User: The target is a probable TetR family transcriptional regulator from Actinomycetes, and the binder is a nanobody.

Target: MTREPKQDRSRVTRGHLLEVTIDCLAESGWGATTVSLVAQRAGVSRGATQHHFPTREDLITAALEVMFDARMEQARREATDLPTGEGRTEAVVSRLVDYYTGTLFKAALQVWTAAAADPELRARIVPLEERFGRVAHRTAVEHFGFDDADPVAHRLVQATLDLARGLGLADVLTDDSKRRAEIVRQWAAQLDAALPRSGELAEPRSGELVEPRSGELVEPRSGESVEPRSGESVEPRSLDVAVLD

Starting design: QVQLVESGGGSVQAGGSLRLSCAASGSTSSIKMMGWFRQAPGKEREGVAALYRLSGITYYADSVKGRFTVSLDNAKNTVYLQMNSLKPEDTALYYCAAAKKSWPDPLGTEPNDYWGQGTQVTVSA

Co-folded model of the target and the binder:
Amino acid sequence: MTREPKQDRSRVTRGHLLEVTIDCLAESGWGATTVSLVAQRAGVSRGATQHHFPTREDLITAALEVMFDARMEQARREATDLPTGEGRTEAVVSRLVDYYTGTLFKAALQVWTAAAADPELRARIVPLEERFGRVAHRTAVEHFGFDDADPVAHRLVQATLDLARGLGLADVLTDDSKRRAEIVRQWAAQLDAALPRSGELAEPRSGELVEPRSGELVEPRSGESVEPRSGESVEPRSLDVAVLD
Amino acid sequence: QVQLVESGGGSVQAGGSLRLSCAASGSTSSIKMMGWFRQAPGKEREGVAALYRLSGITYYADSVKGRFTVSLDNAKNTVYLQMNSLKPEDTALYYCAAAKKSWPDPLGTEPNDYWGQGTQVTVSA
């Protein structure tokens, strides 16, 4: 508090408000997370809050964007630690699951369910989630080292992202970390059996397989691996926000 | 209970670079902000760089903007301070700090609940 008063309080206040908003969504849910509650918990006036975010929807969409950006930056850093061969697929699946078992995911769930029932909010959220889904899919493909032009690989990456979200949902109420780890291992083995790898695709020369920590998340729930034998599983559109979700 | 351990300090000539690391252990899931502070002899401790953990938004003291970069590796619970173009005025004991609550002044000392023991940085002319 004794910092020079001439600091850019506007930029500092914006970041603080977004941090508080994410926490409120995850801890108190959508209904409680109003501009007034965020301002109160942040120790910032409602007027100052509305200066940065005129509407609740402005606040929420900004929070989603910074949450996604933070996750993508962490994924980029963690890619340097991925193994170049054996164990790579499991490490990537494990990291994806970690993205969906923490505070950021809990906050996103609150927004997704609210948007499903609110056409105005949905109109704001769907375009963001479609973009996020495309980036997440491309990033996952890159980290796995699969050929996304192969329709089987494309569909299995989609399935992997859906599995990760499902395991994250299962983790909201109970700690399933042991079961989740077994599911991750089994699913990774299925992916390796179904998909040929294109040689050395690992860009970072990571030594030890390290679980991508994205908070305090761990606990899988069982999912069924489905091995489509046909090549007609071409999916022209990227991930649907509500479905991915 | 969170424990913070700094490393990476040392002596360097002006214009050089150093990278500080701060490993956090214990109940780290409760941390909302992390940052770096410094104290030169005879001076008050001042904020250098900080970030909000969930959003990743960073803040810097004016005296270090463009030269220092703070970053967080959530998987390792480690915050880094990359210090480039070091000046003799940067000579200080550097502390890692963490706060359980988000505050509007990320470079202020008062919000921080946990502090490391510090690592010395000495920049010779």

How does it sit?

Advisor: Mostly against a target helix. Numbering each chain sequentially, the binder's CDR2 follows target R11 to I22, CDR3 covers V12, H16 and E19, and the framework reaches Q74 to D81. Structures and effects on binding are all computed, not measured. Replaced residues are the binder's, and their partners the target's. Each step modifies the template, the best design so far.

User: In CDR2, L54 touches E19, I22, T103 and L104; in CDR3, P104 touches H16. Do L54->R and P104->R help or hurt?

Advisor: They are predicted to help, and both stay. The pose shifts: R54 forms salt bridges with E19 and D23, while R104 hydrogen-bonds to G43's backbone. Positive charge plausibly suits that acidic pair, though either arginine could be responsible.

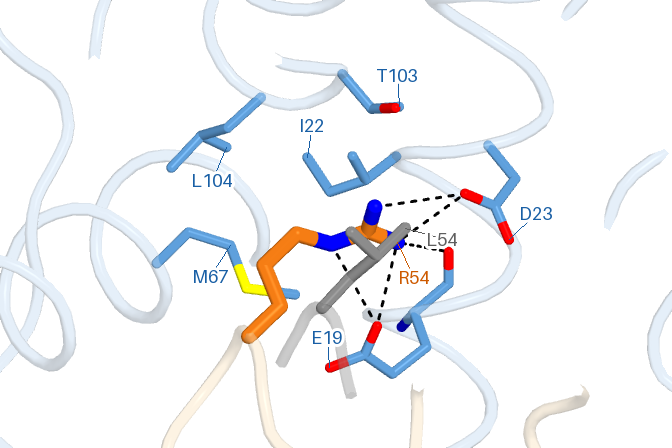
L54->R near target E19, I22 and D23, with the old side chain gray, the new orange and target residues blue. The close-ups each come from a single predicted structure, whose polar contacts are dashed; the text goes by what most predictions agree on, which may be fewer bonds.

User: Y52 hydrogen-bonds to T13 and covers G15, H16 and E19; I57 grazes the helix. Is binding lower or higher after Y52->F and I57->Q?

Advisor: Far lower, by prediction. No reliable pose emerges, leaving the cause unclear.

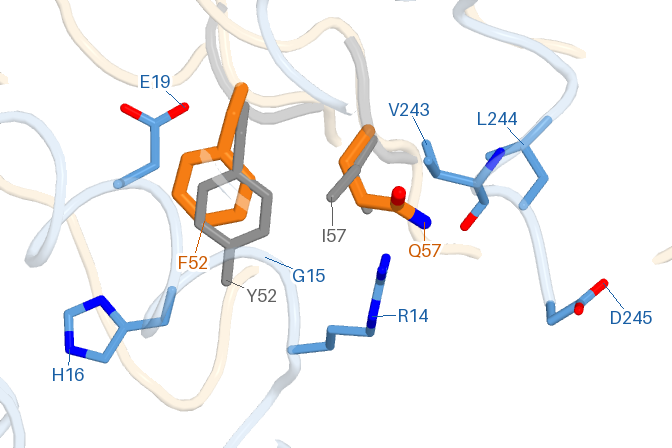
Y52->F and I57->Q overlaid on the template's pose, near target G15, H16 and E19.

User: R54 pairs with E19 and D23; T58 has no lasting partner. Do R54->K and T58->I favour binding?

Advisor: They strongly disfavour it in the model, which finds no convincing placement. Keeping the positive charge is apparently insufficient in this combination.

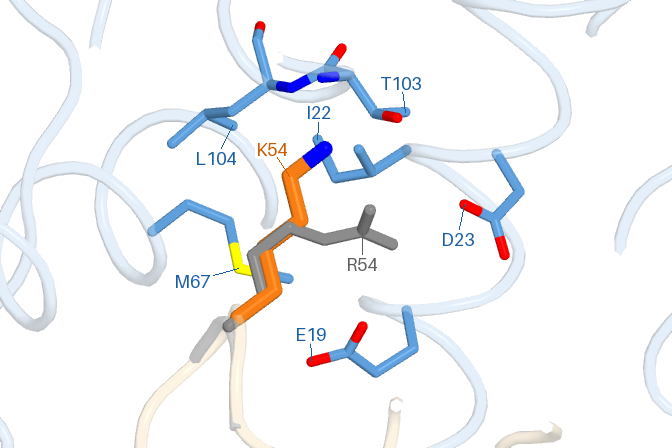
R54->K overlaid on the template's pose, near target E19 and D23.

User: R104 touches H16 and G43; neighbouring D105 holds nothing steadily. How do R104->Y and D105->E rate?

Advisor: They are expected to hurt. In a shifted pose both touch R11, E105 through a salt bridge, but that may not repay the lost G43 bond.

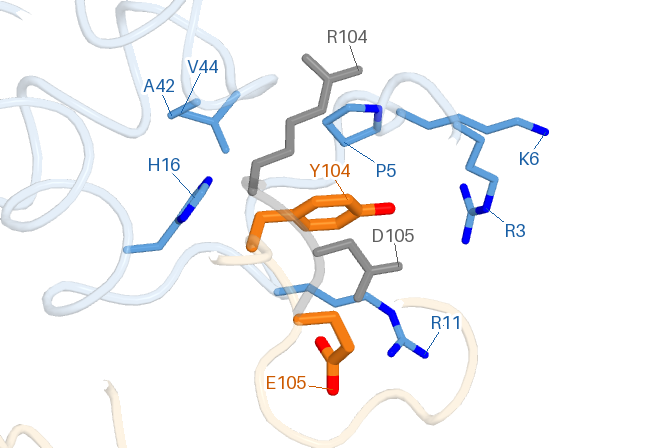
R104->Y and D105->E near target R11, H16 and V44.

User: Y52 still bonds to T13, Y59 has no stable contact, and W103 brushes H16. Where does binding go with Y52->F, Y59->S and W103->S?

Advisor: Higher, as modelled, so all three enter the template. F52 adds packing on V12, S59 skims the helix, and S103 makes a backbone hydrogen bond with H16. Framework K65 gains a salt bridge to D8. Shedding bulk may let the loops settle differently.

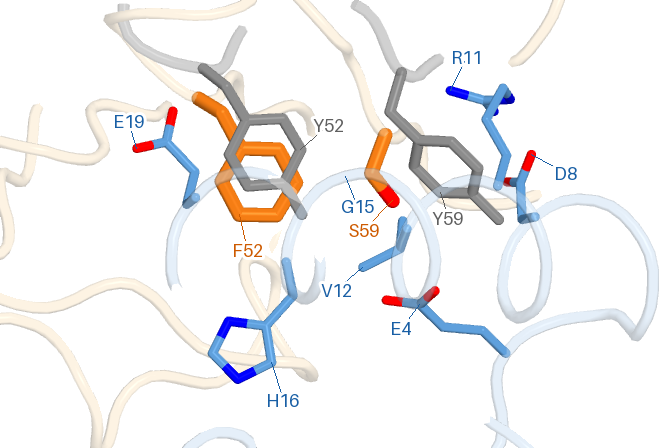
Y52->F and Y59->S near target V12, G15 and H16.

User: S59 skims D8, R11 and V12; R104 contacts H16, V44 and G43. Are S59->Y and R104->D favourable?

Advisor: Unfavourable, the prediction says. Y59 engages R11 and V12, but D104 retains only H16, probably being too short for the G43 loop.

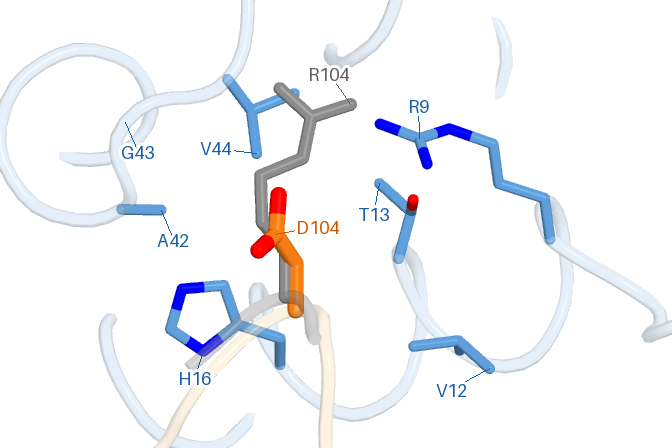
R104->D near target H16, G43 and V44.

User: CDR1's K32 pairs with D23; S102 hydrogen-bonds to H16 and touches E19. What about K32->H and S102->F?

Advisor: They hurt predicted binding badly, leaving no dependable pose. Histidine largely gives up the charge, and phenylalanine may crowd the helix.

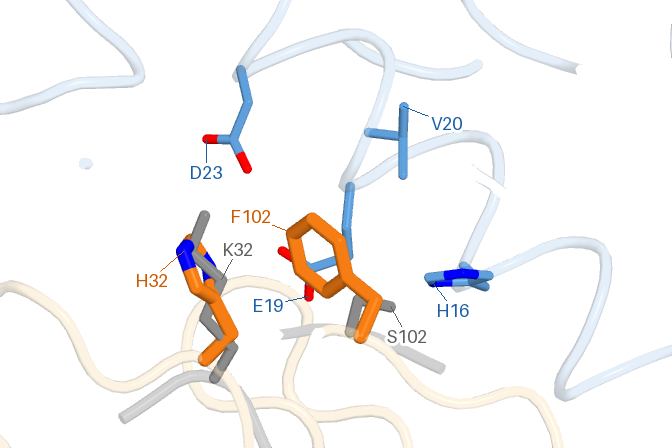
S102->F and K32->H near target H16, E19 and D23.

User: R54 bridges to E19 and D23; S55 rests on M67. Lower or higher after R54->Q and S55->Q?

Advisor: Neither; computed binding is essentially unchanged, and the template stands. Q54 loses the salt bridges, but Q55 hydrogen-bonds to G15 and E19, and the binder's K32 picks up E19, perhaps compensating.

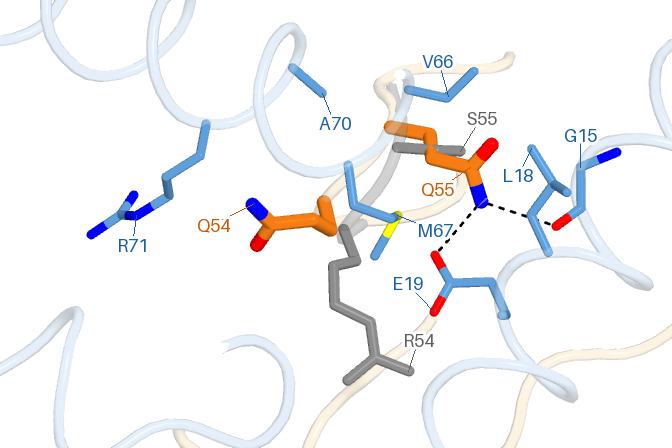
R54->Q and S55->Q near target G15, E19 and M67.

User: With R54 holding the acidic pair and R104 the G43 loop, do R54->T and R104->P favour binding?

Advisor: They are predicted to disfavour it. T54 hydrogen-bonds to E19 but misses D23, and P104 touches only H16. Lost reach is a likely reason.

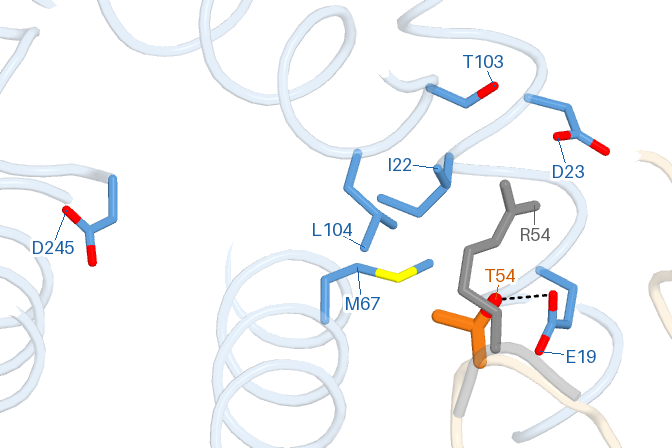
R54->T near target E19, D23 and L104.

User: Rate R54->S, again replacing the partner of E19 and D23, with D105->N at an idle position.

Advisor: They hurt greatly in the model. S54 bonds to E19 without salt bridges, and N105 finds no partner. Lost charge may contribute, but hardly explains the size, since the glutamine pair was tolerated.

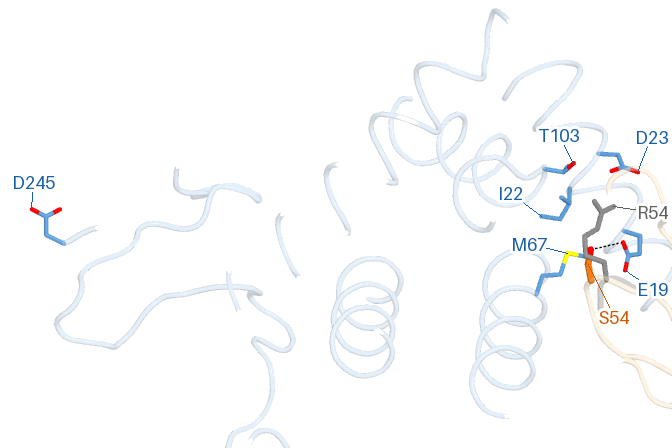
R54->S near target E19, D23 and M67.

User: R53 has no steady partner, and S59 only skims the helix. Does binding rise or fall with R53->T and S59->F?

Advisor: It is expected to rise, and both are kept. T53 stays uninvolved, while F59 packs on V12, a plausible hydrophobic gain. The binder's R54 and S55 also add hydrogen bonds to target T103 and E19, respectively.

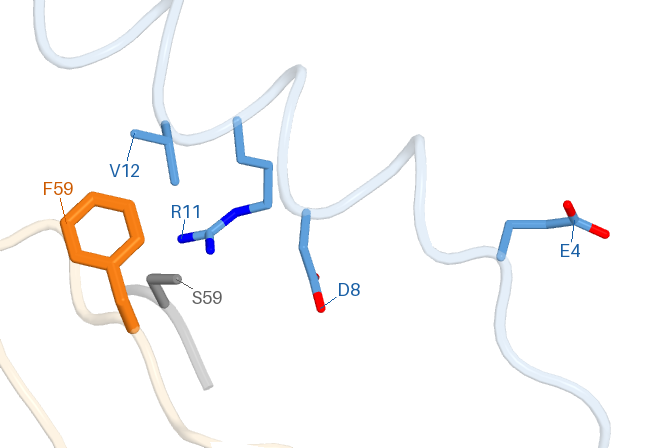
S59->F near target R11 and V12.

User: F52 covers G15, H16 and E19; S55 bonds to E19 and touches M67. Are F52->E and S55->G favourable?

Advisor: Strongly unfavourable computationally, with no trustworthy pose. Glutamate would put negative charge beside E19, and glycine removes a hydroxyl that bonds to it.

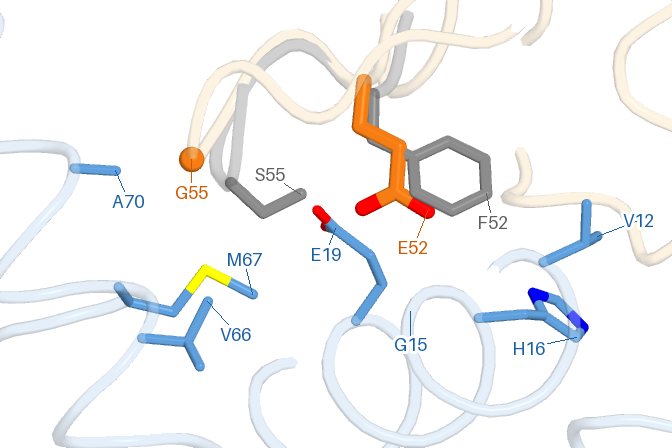
F52->E and S55->G overlaid on the template's pose, near target H16, E19 and M67.

User: I57 brushes R11 and G15; CDR3's K101 lacks a regular partner. Do I57->Q and K101->R help or hurt?

Advisor: They help, by prediction, and join the template. The pose adjusts, Q57 hydrogen-bonds to R11's backbone, and R101 bridges to D23 and E27, which arginine's broad charged tip probably suits. Y52->F and I57->Q, which failed together earlier, now coexist, so context matters.

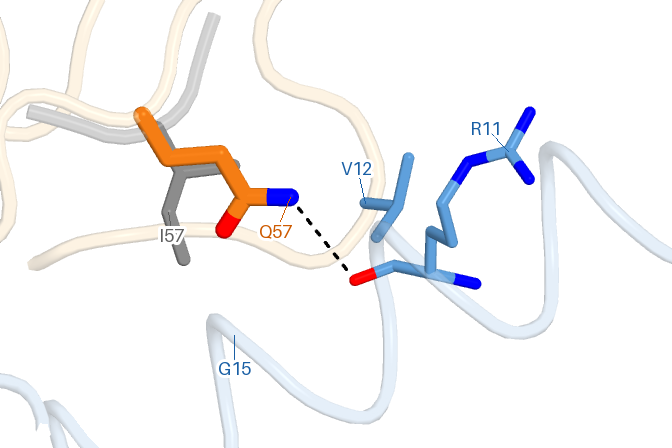
I57->Q near target R11, V12 and G15.

User: S55 bonds to E19 and touches M67; F59 lies on V12. Lower or higher after S55->T and F59->Y?

Advisor: Much lower, as computed. Both keep their main partners, but the binder shifts and loses its Q57 bond to R11, R54 bond to T103 and R101 bridge to D23. The small additions may disturb a close fit.

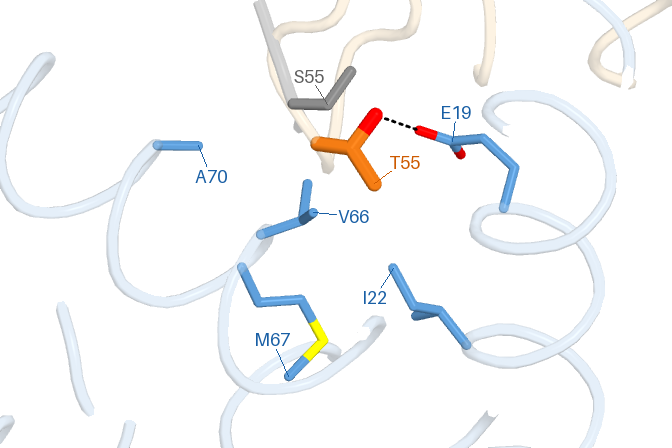
S55->T near target E19, V66 and M67.

User: S55 bonds to E19, S102 to H16, and R104 to G43. Do S55->P, S102->L and R104->H favour binding?

Advisor: They heavily disfavour predicted binding, and no pose is credible. Three hydrogen-bonding side chains change together, so blame cannot be divided.

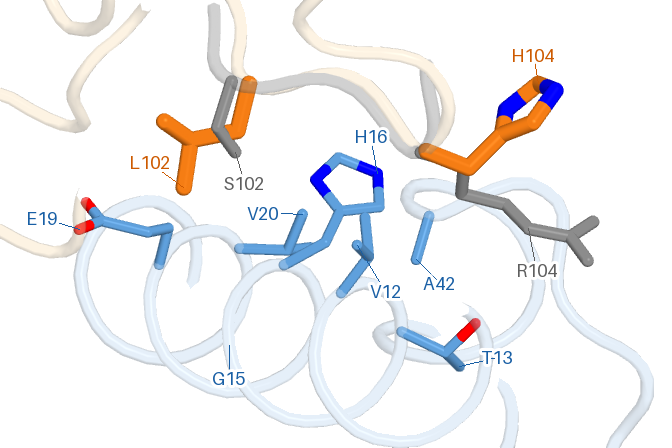
R104->H and S102->L overlaid on the template's pose, near target H16, E19 and A42.

User: R101 pairs with D23 and E27; S103 has a backbone bond with H16. How do R101->G and S103->W rate?

Advisor: They are modelled to hurt severely. G101 holds nothing and W103 merely grazes V12 and H16. The binder's K32 takes over D23, apparently too little compensation.

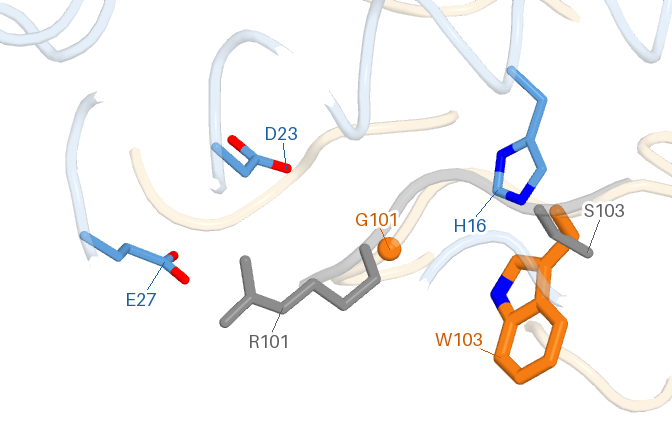
S103->W and R101->G near target H16, D23 and E27.

User: Q57 bonds to R11's backbone; R104 contacts H16, G43 and V44. Where does binding go with Q57->I and R104->P?

Advisor: Far lower, in the prediction. Both hydrogen bonds vanish, and the binder's unchanged R101 loses its salt bridges as the pose moves. These contacts may support one another.

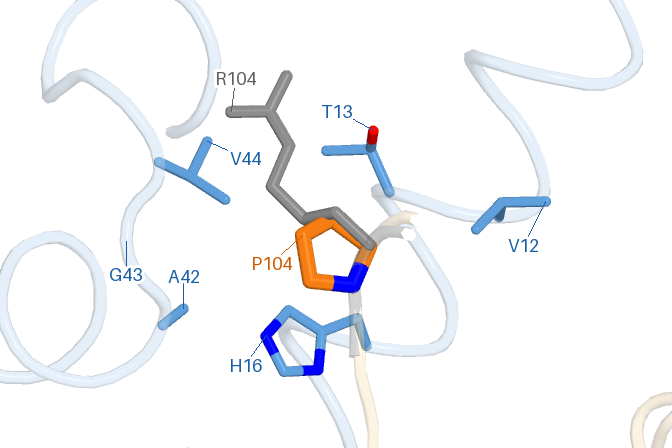
R104->P near target H16, G43 and V44.

User: Which design is best overall?

Advisor: The template carrying Y52->F, R53->T, L54->R, I57->Q, Y59->F, K101->R, W103->S and P104->R. Its predicted binding far exceeds the start's, with a confidently modelled interface.

Final design: QVQLVESGGGSVQAGGSLRLSCAASGSTSSIKMMGWFRQAPGKEREGVAALFTRSGQTFYADSVKGRFTVSLDNAKNTVYLQMNSLKPEDTALYYCAAAKRSSRDPLGTEPNDYWGQGTQVTVSA

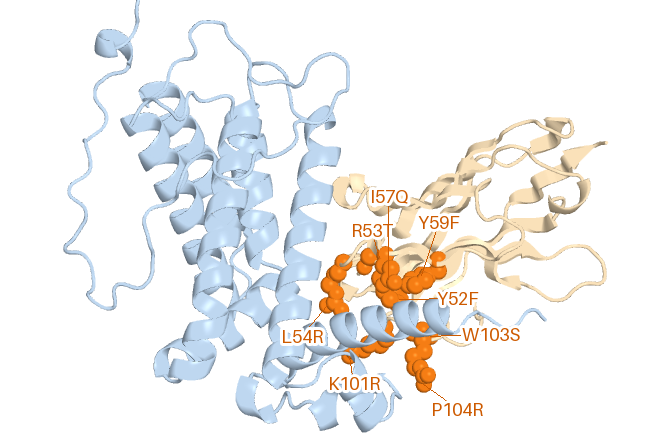
The final complex, with the target pale blue, the binder pale orange and side chains differing from the start as orange spheres.

User: What does this target want from a binder?

Advisor: The predictions favour arginines at binder positions 54 and 101 facing the acidic E19, D23 and E27, and another at 104 reaching the G43 loop. They favour phenylalanines at 52 and 59 against the helix, glutamine at 57 for R11's backbone, and small serines at 55, 102 and 103 around E19 and H16.

They argue against negative charge near E19, bulk at 102 or 103, and giving up those arginines without compensating contacts. Because replacements always came in groups, each preference remains an inference.